# Antibody Fv design against a DUF721 domain-containing protein from Ignavibacteria

Target sequence: MFKKFGDVFYSDPAFENIRKTIKNAEITEKFHEIFPGLEDHVTVTKFRNGALSLYVDNSVLKHELKTNDQLMINRINTWFKEEVVTEIKFVNKV

Starting Fv (heavy chain H: and light chain L:, each numbered sequentially; target residues take no prefix): VH: QVHLQQSGAELLRPGTSVKMSCKASGYTSSLDRIGWTKQRPGHGLEWIGDIMPIIDKTNYNEKFKGKATLTADKSSSTAYMQFSSLTSEDSAIYYCARSDSSIRYPGSEIYWGQGTSVTVSS VL: DIILTQDELSNPVTSGESVSISCRSSKSLLNPAGENALNWFLQRPGQSPQLLIYLGSNRYSGVSDRFSGSGSGTDFTLEISRVKAEDVGVYYCQQAYELRRTFGGGTKLEIK

Backbone model:
């Protein structure tokens, strides 16, 4: 795990894949802080190219989240103070 | 026009259990939580816990774990709270309240029931 | 646990005056989304609590504009302008930063 190279790490193109991996881990880790109380029913399965994929094991909950996907995106991006997520996908398996 | 109707007053003996209800009239539940709050005479409000009926997920104040049991019946729009092993310290008014939250967590408790008075004698 | 402390009002308030009620939190209630997770409730005598202010400063629908919430982080204030008889009761702050809620001890408003 890379730790402390400051501005060089964040600006150097050679580290772009590592920066994307770190961002993906942060979104997965923070999802349940952003939306507490859903831990047992919502799983972040993938995040790539701005698309956040969720598995939801309850169909009524899935419908409610899907109906409100733009509000979810706005809350996530506010949390990270940047446009991290542009789309939410709901997948049928983990 | 959201209304929460709570069950009637209870007079109980120490060591028994009580189950009180909170029936909602209004919209279908989404991500709302039904919370329960205790108020003893001369004391403030003490949050007991809540339940999210859509997924039957409970969250308890640690002080009330093992004491309170929260359940919900979505088909009747009714939440329940059961207290076990009653003592005189359980004499209080118990309120249920429904949050109005979609994705914004945690939501605010907006609609409150009228309260259920519980008196544990002796 | 997040502890909320409310001061008592030392004297009944004269009708028509303004009053400020404080709430202090043991932990900052400003979450990373920029929301102050503090609510204000009024419980009138013999009644259930009712929501006045949510997220620090937002008036709930139908609440008089005489009620105003302010503050951030650990220090919050509810201001009531032109106090009326209908404002008598106990005012509670509540943190909603965590799923496990806590209330302040309450501040009683009386009118002389």
């Amino acid at each position: 795990m890379f730790k402390k190279f400051g501005d060089v790490f964040y600006s150097d193109p050679a580290f772009e894949n590592i920066r994307k991996t770190i961002k993906n881990a942060e979104i997965t880790e923070k999802f349940h802080e952003i939306f507490p109380g859903l831990e047992d029913h919502v799983t972040v399965t993938k995040f790539r190219n701005g698309a956040l994929s969720l598995y939801v094991d309850n169909s009524v909950l899935k419908h409610e989240l899907k109906t409100n996907d733009q509000l979810m995106i706005n809350r996530i991006n506010t949390w990270f103070k940047e446009e991290v997520v542009t789309e939410i996908k709901f997948v049928n398996k983990v | 026009q959201v209304h929460l109707q709570q069950s009637g007053a209870e007079l109980l003996r120490p060591g028994t259990s009580v189950k009180m209800s909170c029936k909602a009239s209004g919209y279908t539940s989404s991500l709302d939580r039904i919370g329960w709050t205790k108020q003893r005479p001369g004391h403030g409000l003490e949050w007991i816990g809540d339940i999210m009926p859509i997924i039957d997920k409970t969250n308890y104040n640690e002080k009330f774990k093992g004491k309170a049991t929260l359940t919900a019946d979505k088909s009747s729009s009714t939440a329940y709270m059961q207290f076990s092993s009653l003592t005189s310290e359980d004499s209080a008014i118990y309120y249920c309240a429904r949050s109005d939250s979609s994705i914004r967590y945690p939501g605010s408790e907006i609609y409150w029931g009228q309260g259920t008075s519980v008196t544990v004698s002796s | 646990d997040i502890i909320l402390t409310q001061d008592e009002l030392s004297n009944p308030v004269t009708s028509g005056e303004s009053v400020s009620i404080s709430c202090r939190s043991s932990k900052s209630l400003l979450n990373p989304a920029g929301e102050n997770a503090l609510n204000w409730f009024l419980q009138r005598p013999g009644q259930s609590p009712q929501l006045l202010i949510y997220l620090g400063s937002n008036r709930y629908s139908g609440v008089s504009d005489r009620f105003s919430g302010s503050g951030s982080g650990t220090d919050f204030t509810l201001e009531i302008s032109r106090v009326k008889a209908e404002d008598v009761g106990v005012y509670y702050c509540q943190q909603a930063y965590e799923l496990r809620r806590t209330f302040g001890g309450g501040t009683k408003l009386e009118i002389k």

None of these binders was made or assayed, and all structures and binding effects are computed predictions.

## 1. H:Ile103Trp

Here H:Ile103Trp, in CDR-H3, raised predicted binding. The starting Fv could not be placed reliably on the target, whereas the mutant settled with its tryptophan against Phe35, Leu71, Met72 and Arg75. The broad ring probably gave the loop an anchor on this largely hydrophobic patch. The mutant became the parent sequence.

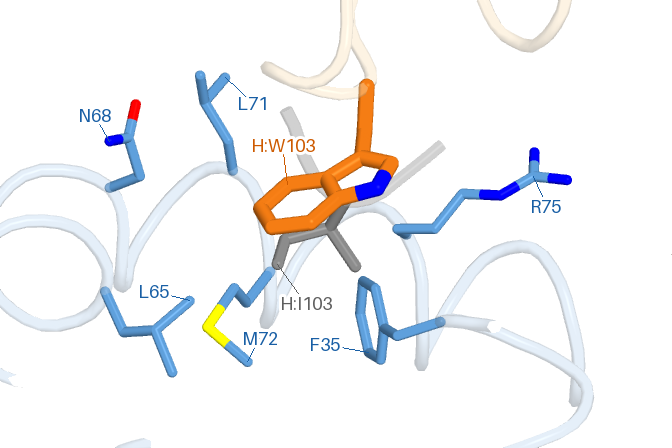
H:Ile103Trp near Phe35, Leu71, Met72 and Arg75, with the old binder overlaid on the new pose (old side chain gray, new orange, target residues blue). Only one of the repeated predictions is pictured each time, with dashes for its possible hydrogen bonds; only those that persist from model to model count as bonds in the text.

## 2. H:Trp103Leu and L:Glu98Gly

Were the binder to take on H:Trp103Leu and L:Glu98Gly, the predicted result would be an improvement in binding. Leucine kept Phe35 and Met72 but exchanged Leu71 and Arg75 for Leu65 and Asn68, perhaps fitting closer to the helix than the bulky ring had. L:98, in CDR-L3, had no lasting contact in either form, although neighboring L:Leu99 gained Gly37. H:Pro106 lost its hold on Arg75. The credit could not be divided, and both mutations were carried forward.

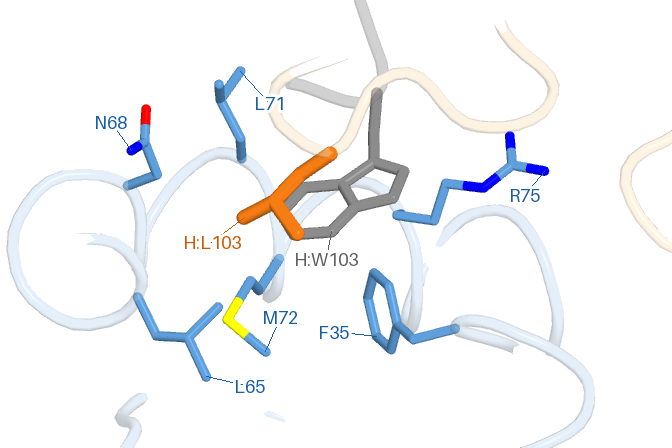
H:Trp103Leu among Phe35, Leu65, Asn68, Leu71, Met72 and Arg75.

## 3. H:Leu31His and H:Ile55His

Bottom line on H:Leu31His with H:Ile55His: much poorer predicted binding. In the parent sequence, H:Leu31 of CDR-H1 rested against Glu64, and H:Ile55 of CDR-H2 against His41 and Leu61. The mutant had no dependable placement. Polar rings may have been poor substitutes for these aliphatic side chains, and the pair was discarded.

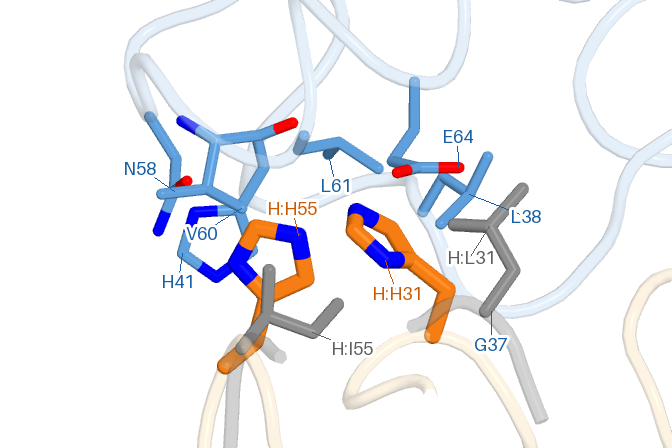
H:Ile55His and H:Leu31His, overlaid on the earlier pose near His41, Leu61 and Glu64.

## 4. H:Ile55His and L:Leu99Phe

Here H:Ile55His with L:Leu99Phe sharply lowered predicted binding. L:Leu99 had covered the target loop at Pro36 and Gly37, but the model again found no trustworthy arrangement. The histidine shared with the previous mutant was a plausible cause, though it was never tried alone. Neither mutation was kept.

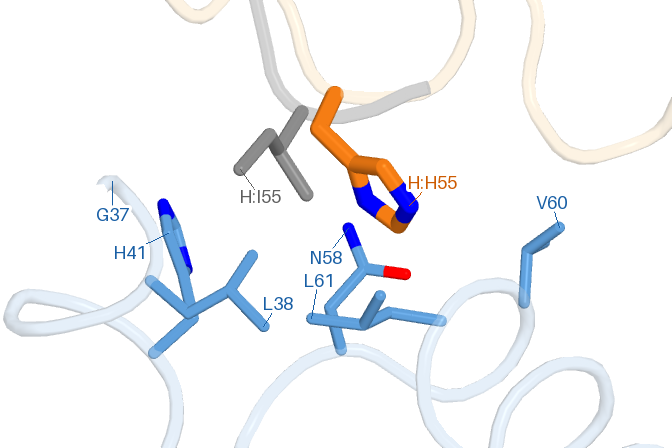
H:Ile55His, overlaid on the earlier pose near His41 and Leu61.

## 5. H:Ser102Phe

Were the binder to take on H:Ser102Phe, the expected result would be better binding. This CDR-H3 serine had made no consistent contact, while phenylalanine reached Phe35, Leu38 and Leu65. The ring likely buried hydrophobic surface that the small, polar serine had left unused. Next to it, H:Leu103 now lay against Asn68, Leu71 and Met72. This mutant became the parent sequence.

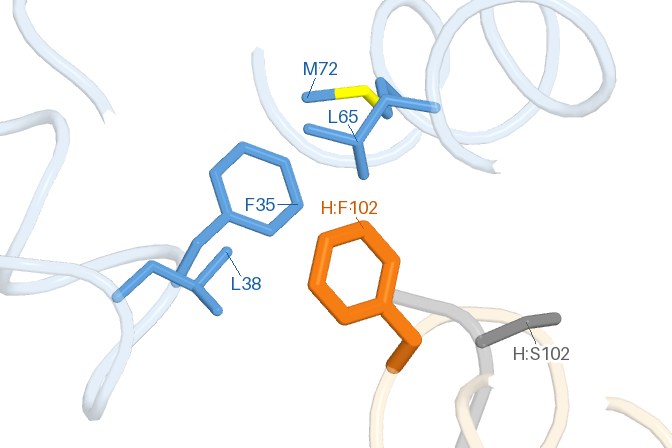
H:Ser102Phe beside Phe35, Leu38 and Leu65, with the old binder overlaid on the new pose.

## 6. H:Ile54Phe

Bottom line on H:Ile54Phe: poorer predicted binding. The CDR-H2 isoleucine had spanned Val60, Leu61 and Glu64 on a target helix, but phenylalanine touched only Val60. H:Ser30 also lost its hydrogen bond and packing with Glu64. The flat ring apparently fitted the helix less well than a compact, branched side chain, and it was not retained.

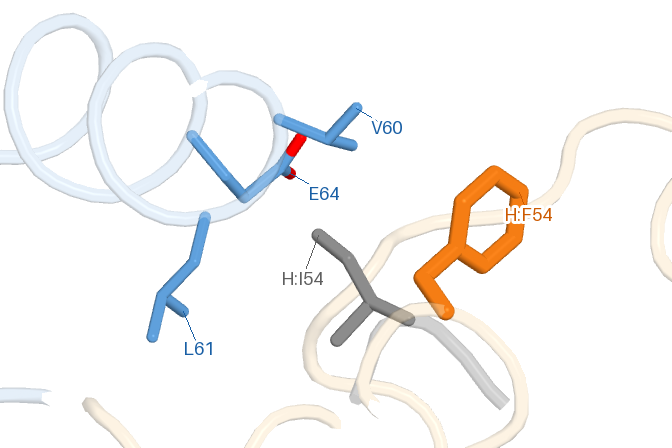
H:Ile54Phe next to Val60, Leu61 and Glu64.

## 7. H:Leu103Met and L:Leu99Ser

Here H:Leu103Met with L:Leu99Ser greatly reduced predicted binding. Methionine preserved the leucine's contacts with Asn68, Leu71 and Met72. At L:99, however, serine only grazed Pro36, where leucine had covered both Pro36 and Gly37. That pointed to lost nonpolar bulk in the light chain, although a cost from the more flexible methionine could not be excluded. The parent sequence stood.

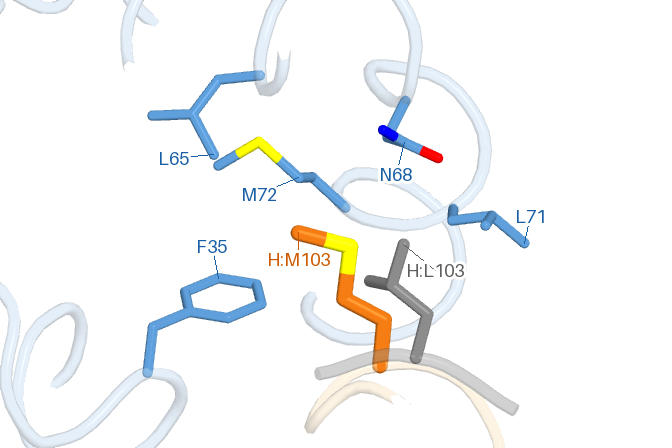
H:Leu103Met against Asn68, Leu71 and Met72.

## 8. L:Ala37Leu

Were the binder to take on L:Ala37Leu, the predicted result would be essentially no change in binding. Neither residue at this CDR-L1 position engaged the target consistently, so the extra hydrophobic bulk presumably had nothing to bury against. Alanine stayed.

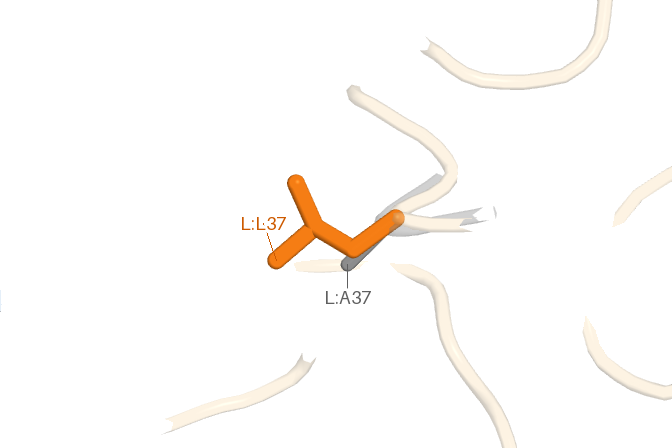
L:Ala37Leu, with no target residue close enough to be drawn.

## 9. H:Leu103Ser and L:Ala33Pro

Bottom line on H:Leu103Ser with L:Ala33Pro: far poorer predicted binding. Serine gave up Asn68, Leu71 and Met72 and merely brushed Arg75. In CDR-L1, proline kept the alanine's contact with Trp79, lost Thr78 and formed a backbone hydrogen bond to Lys81. L:Pro32 left Trp79, while H:Leu31 picked up Asn68. Removing the hydrophobic anchor at H:103 probably mattered, but the light-chain shift may also have contributed. Both mutations were dropped.

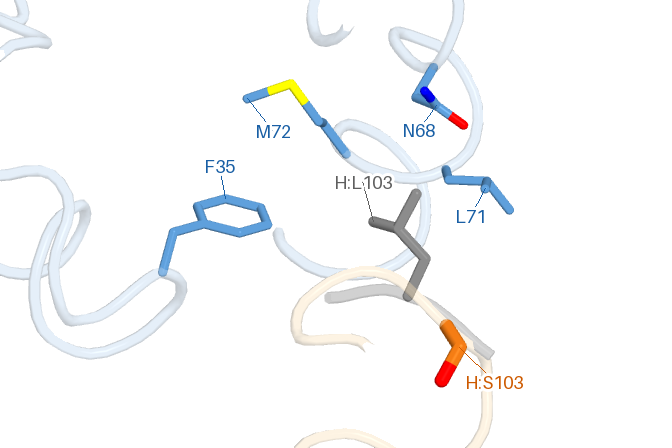
H:Leu103Ser near Phe35, Asn68, Leu71 and Met72.

## 10. H:Ile54Arg

Here H:Ile54Arg lowered predicted binding by a wide margin. Although Glu64 offered a nearby negative charge, arginine formed no salt bridge and retained only Val60. H:Ser30 again lost Glu64. New hydrogen bonds from H:Ser29 to Glu64 and from the L:Pro32 backbone to Lys81 did not compensate, suggesting that close nonpolar fit mattered more here than charge pairing. Isoleucine was kept.

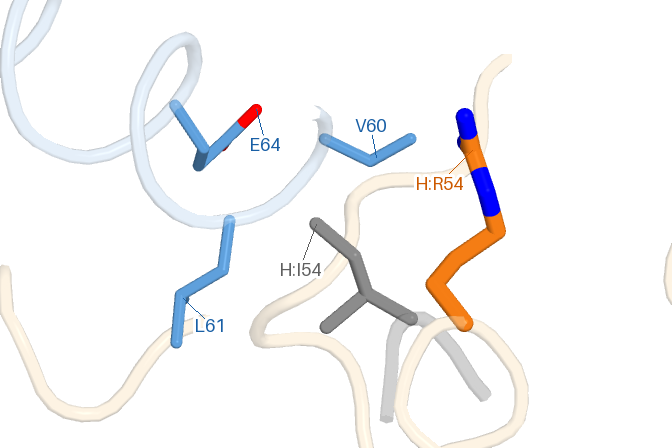
H:Ile54Arg next to Val60, Leu61 and Glu64.

## 11. H:Ile55Phe

Were the binder to take on H:Ile55Phe, the predicted result would be a large loss of binding. The ring kept His41 and Leu61 and added Asn58, and H:Leu31 gained Leu61. However, H:Ser30 and H:Ile54 lost their packing against Glu64, and H:Met52 lost Leu38. The larger residue seemed to make its own contacts by displacing its neighbors. The parent sequence was unchanged.

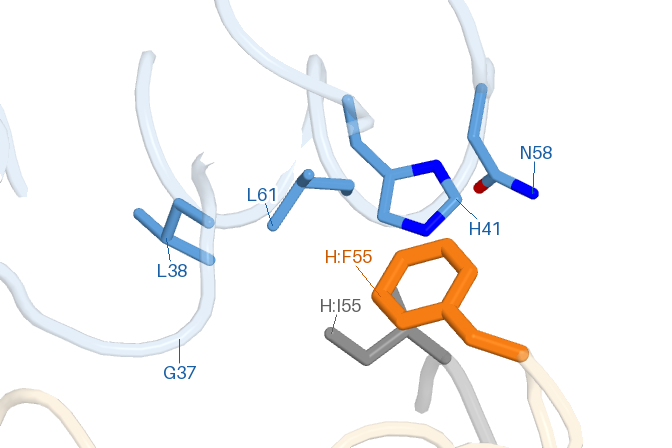
H:Ile55Phe among His41, Asn58 and Leu61.

## 12. H:Phe102Ser and H:Pro106Lys

Bottom line on H:Phe102Ser with H:Pro106Lys: much weaker predicted binding. The mutant could not be positioned with any certainty. It lacked the ring that had met Phe35, Leu38 and Leu65, and it carried a positive charge where proline had skimmed Arg75. Since an earlier parent sequence had docked with H:Ser102, the lysine may have added to the damage through charge repulsion or a looser CDR-H3. Neither mutation was adopted.

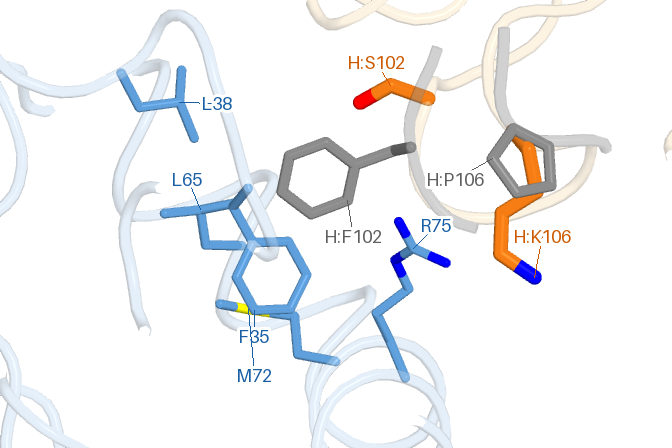
H:Phe102Ser and H:Pro106Lys, with Phe35, Leu38, Leu65 and Arg75.

## 13. H:Ile54Met and H:Leu103His

Here H:Ile54Met with H:Leu103His cut predicted binding severely. Like phenylalanine and arginine before it, methionine at H:54 reached only Val60, which suggested that isoleucine's shape mattered beyond its hydrophobicity. The more polar histidine held none of the leucine's contacts with Asn68, Leu71 and Met72, and adjacent H:Phe102 lost Leu38. Either mutation could have been costly, and both were set aside.

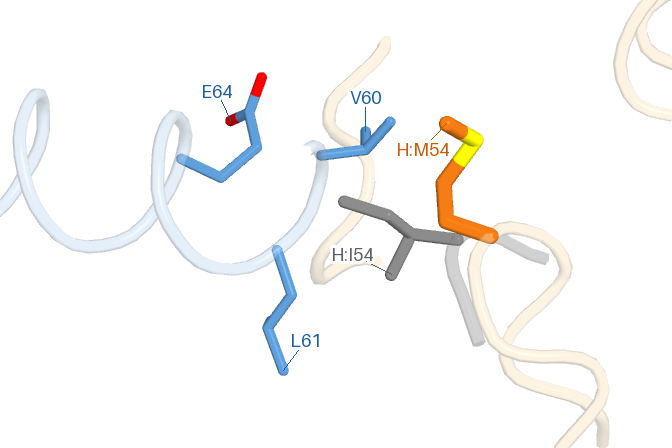
H:Ile54Met next to Val60, Leu61 and Glu64.

## 14. H:Arg33Thr and H:Phe102Pro

Were the binder to take on H:Arg33Thr and H:Phe102Pro, the expected result would be a loss of binding. Threonine in CDR-H1 lacked even the arginine's faint contact with Pro36 and Gly37. Proline only skimmed Ile34 and Phe35, leaving Leu38 and Leu65. The missing aromatic ring was the likelier cause, though it was not isolated. The parent sequence remained in place.

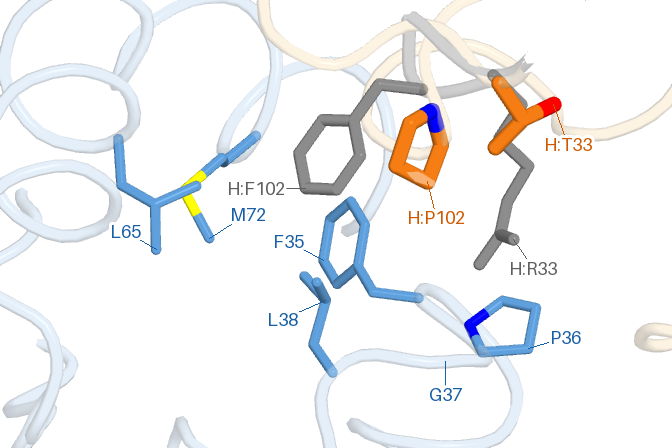
H:Phe102Pro and H:Arg33Thr, with Phe35, Pro36, Gly37, Leu38 and Leu65.

## 15. H:Met52Leu and H:Ile110Lys

Bottom line on H:Met52Leu with H:Ile110Lys: improved predicted binding. In CDR-H2, leucine touched Leu38 more lightly than methionine had, and H:110 in CDR-H3 had no persistent target contact as either residue. The contacts therefore did not explain the gain. Both mutations were carried forward.

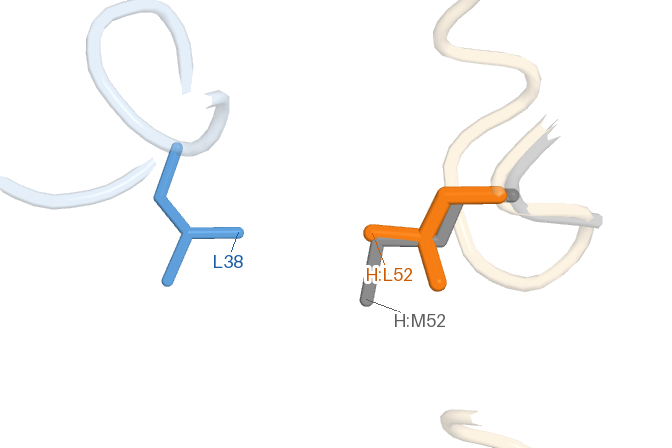
H:Met52Leu beside Leu38.

## The resulting design

The best design combined H:Met52Leu, H:Ser102Phe, H:Ile103Leu, H:Ile110Lys and L:Glu98Gly. Its predicted binding was far better than that of the starting Fv, and its interface was modelled with moderate confidence.

Final sequence: VH: QVHLQQSGAELLRPGTSVKMSCKASGYTSSLDRIGWTKQRPGHGLEWIGDILPIIDKTNYNEKFKGKATLTADKSSSTAYMQFSSLTSEDSAIYYCARSDSFLRYPGSEKYWGQGTSVTVSS VL: DIILTQDELSNPVTSGESVSISCRSSKSLLNPAGENALNWFLQRPGQSPQLLIYLGSNRYSGVSDRFSGSGSGTDFTLEISRVKAEDVGVYYCQQAYGLRRTFGGGTKLEIK

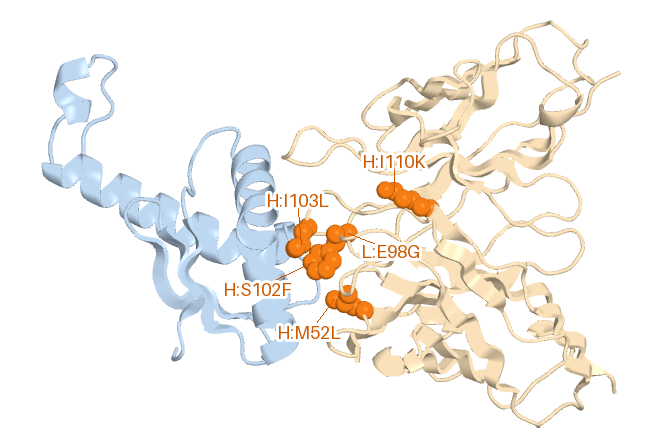
The whole final complex, with the target pale blue, the binder pale orange and the side chains that differ from the start as orange spheres.

## What the predictions favored

The predictions favored a hydrophobic CDR-H3 pair: an aromatic ring at H:102 against Phe35 and Leu38, and leucine at H:103 against Phe35, Leu65, Asn68 and Met72. They also favored compact, branched isoleucines at H:54 and H:55, covering His41, Val60, Leu61 and Glu64, and leucine at L:99 over Pro36 and Gly37.

Around this core, H:Ser30 hydrogen-bonded to Glu64, H:Arg33 to the Pro36 backbone and the H:Arg104 backbone to Arg75. L:Asn31, L:Pro32 and L:Ala33 lay against Trp79, and L:Glu35 formed a salt bridge with Arg75. Most of these supporting positions were never varied.

The models argued against aromatic rings at H:54 or H:55, arginine at H:54, and changes that pulled H:Ser30 away from Glu64. Small or polar replacements at H:102, H:103 and L:99 were also best avoided, though that evidence came largely from double mutants.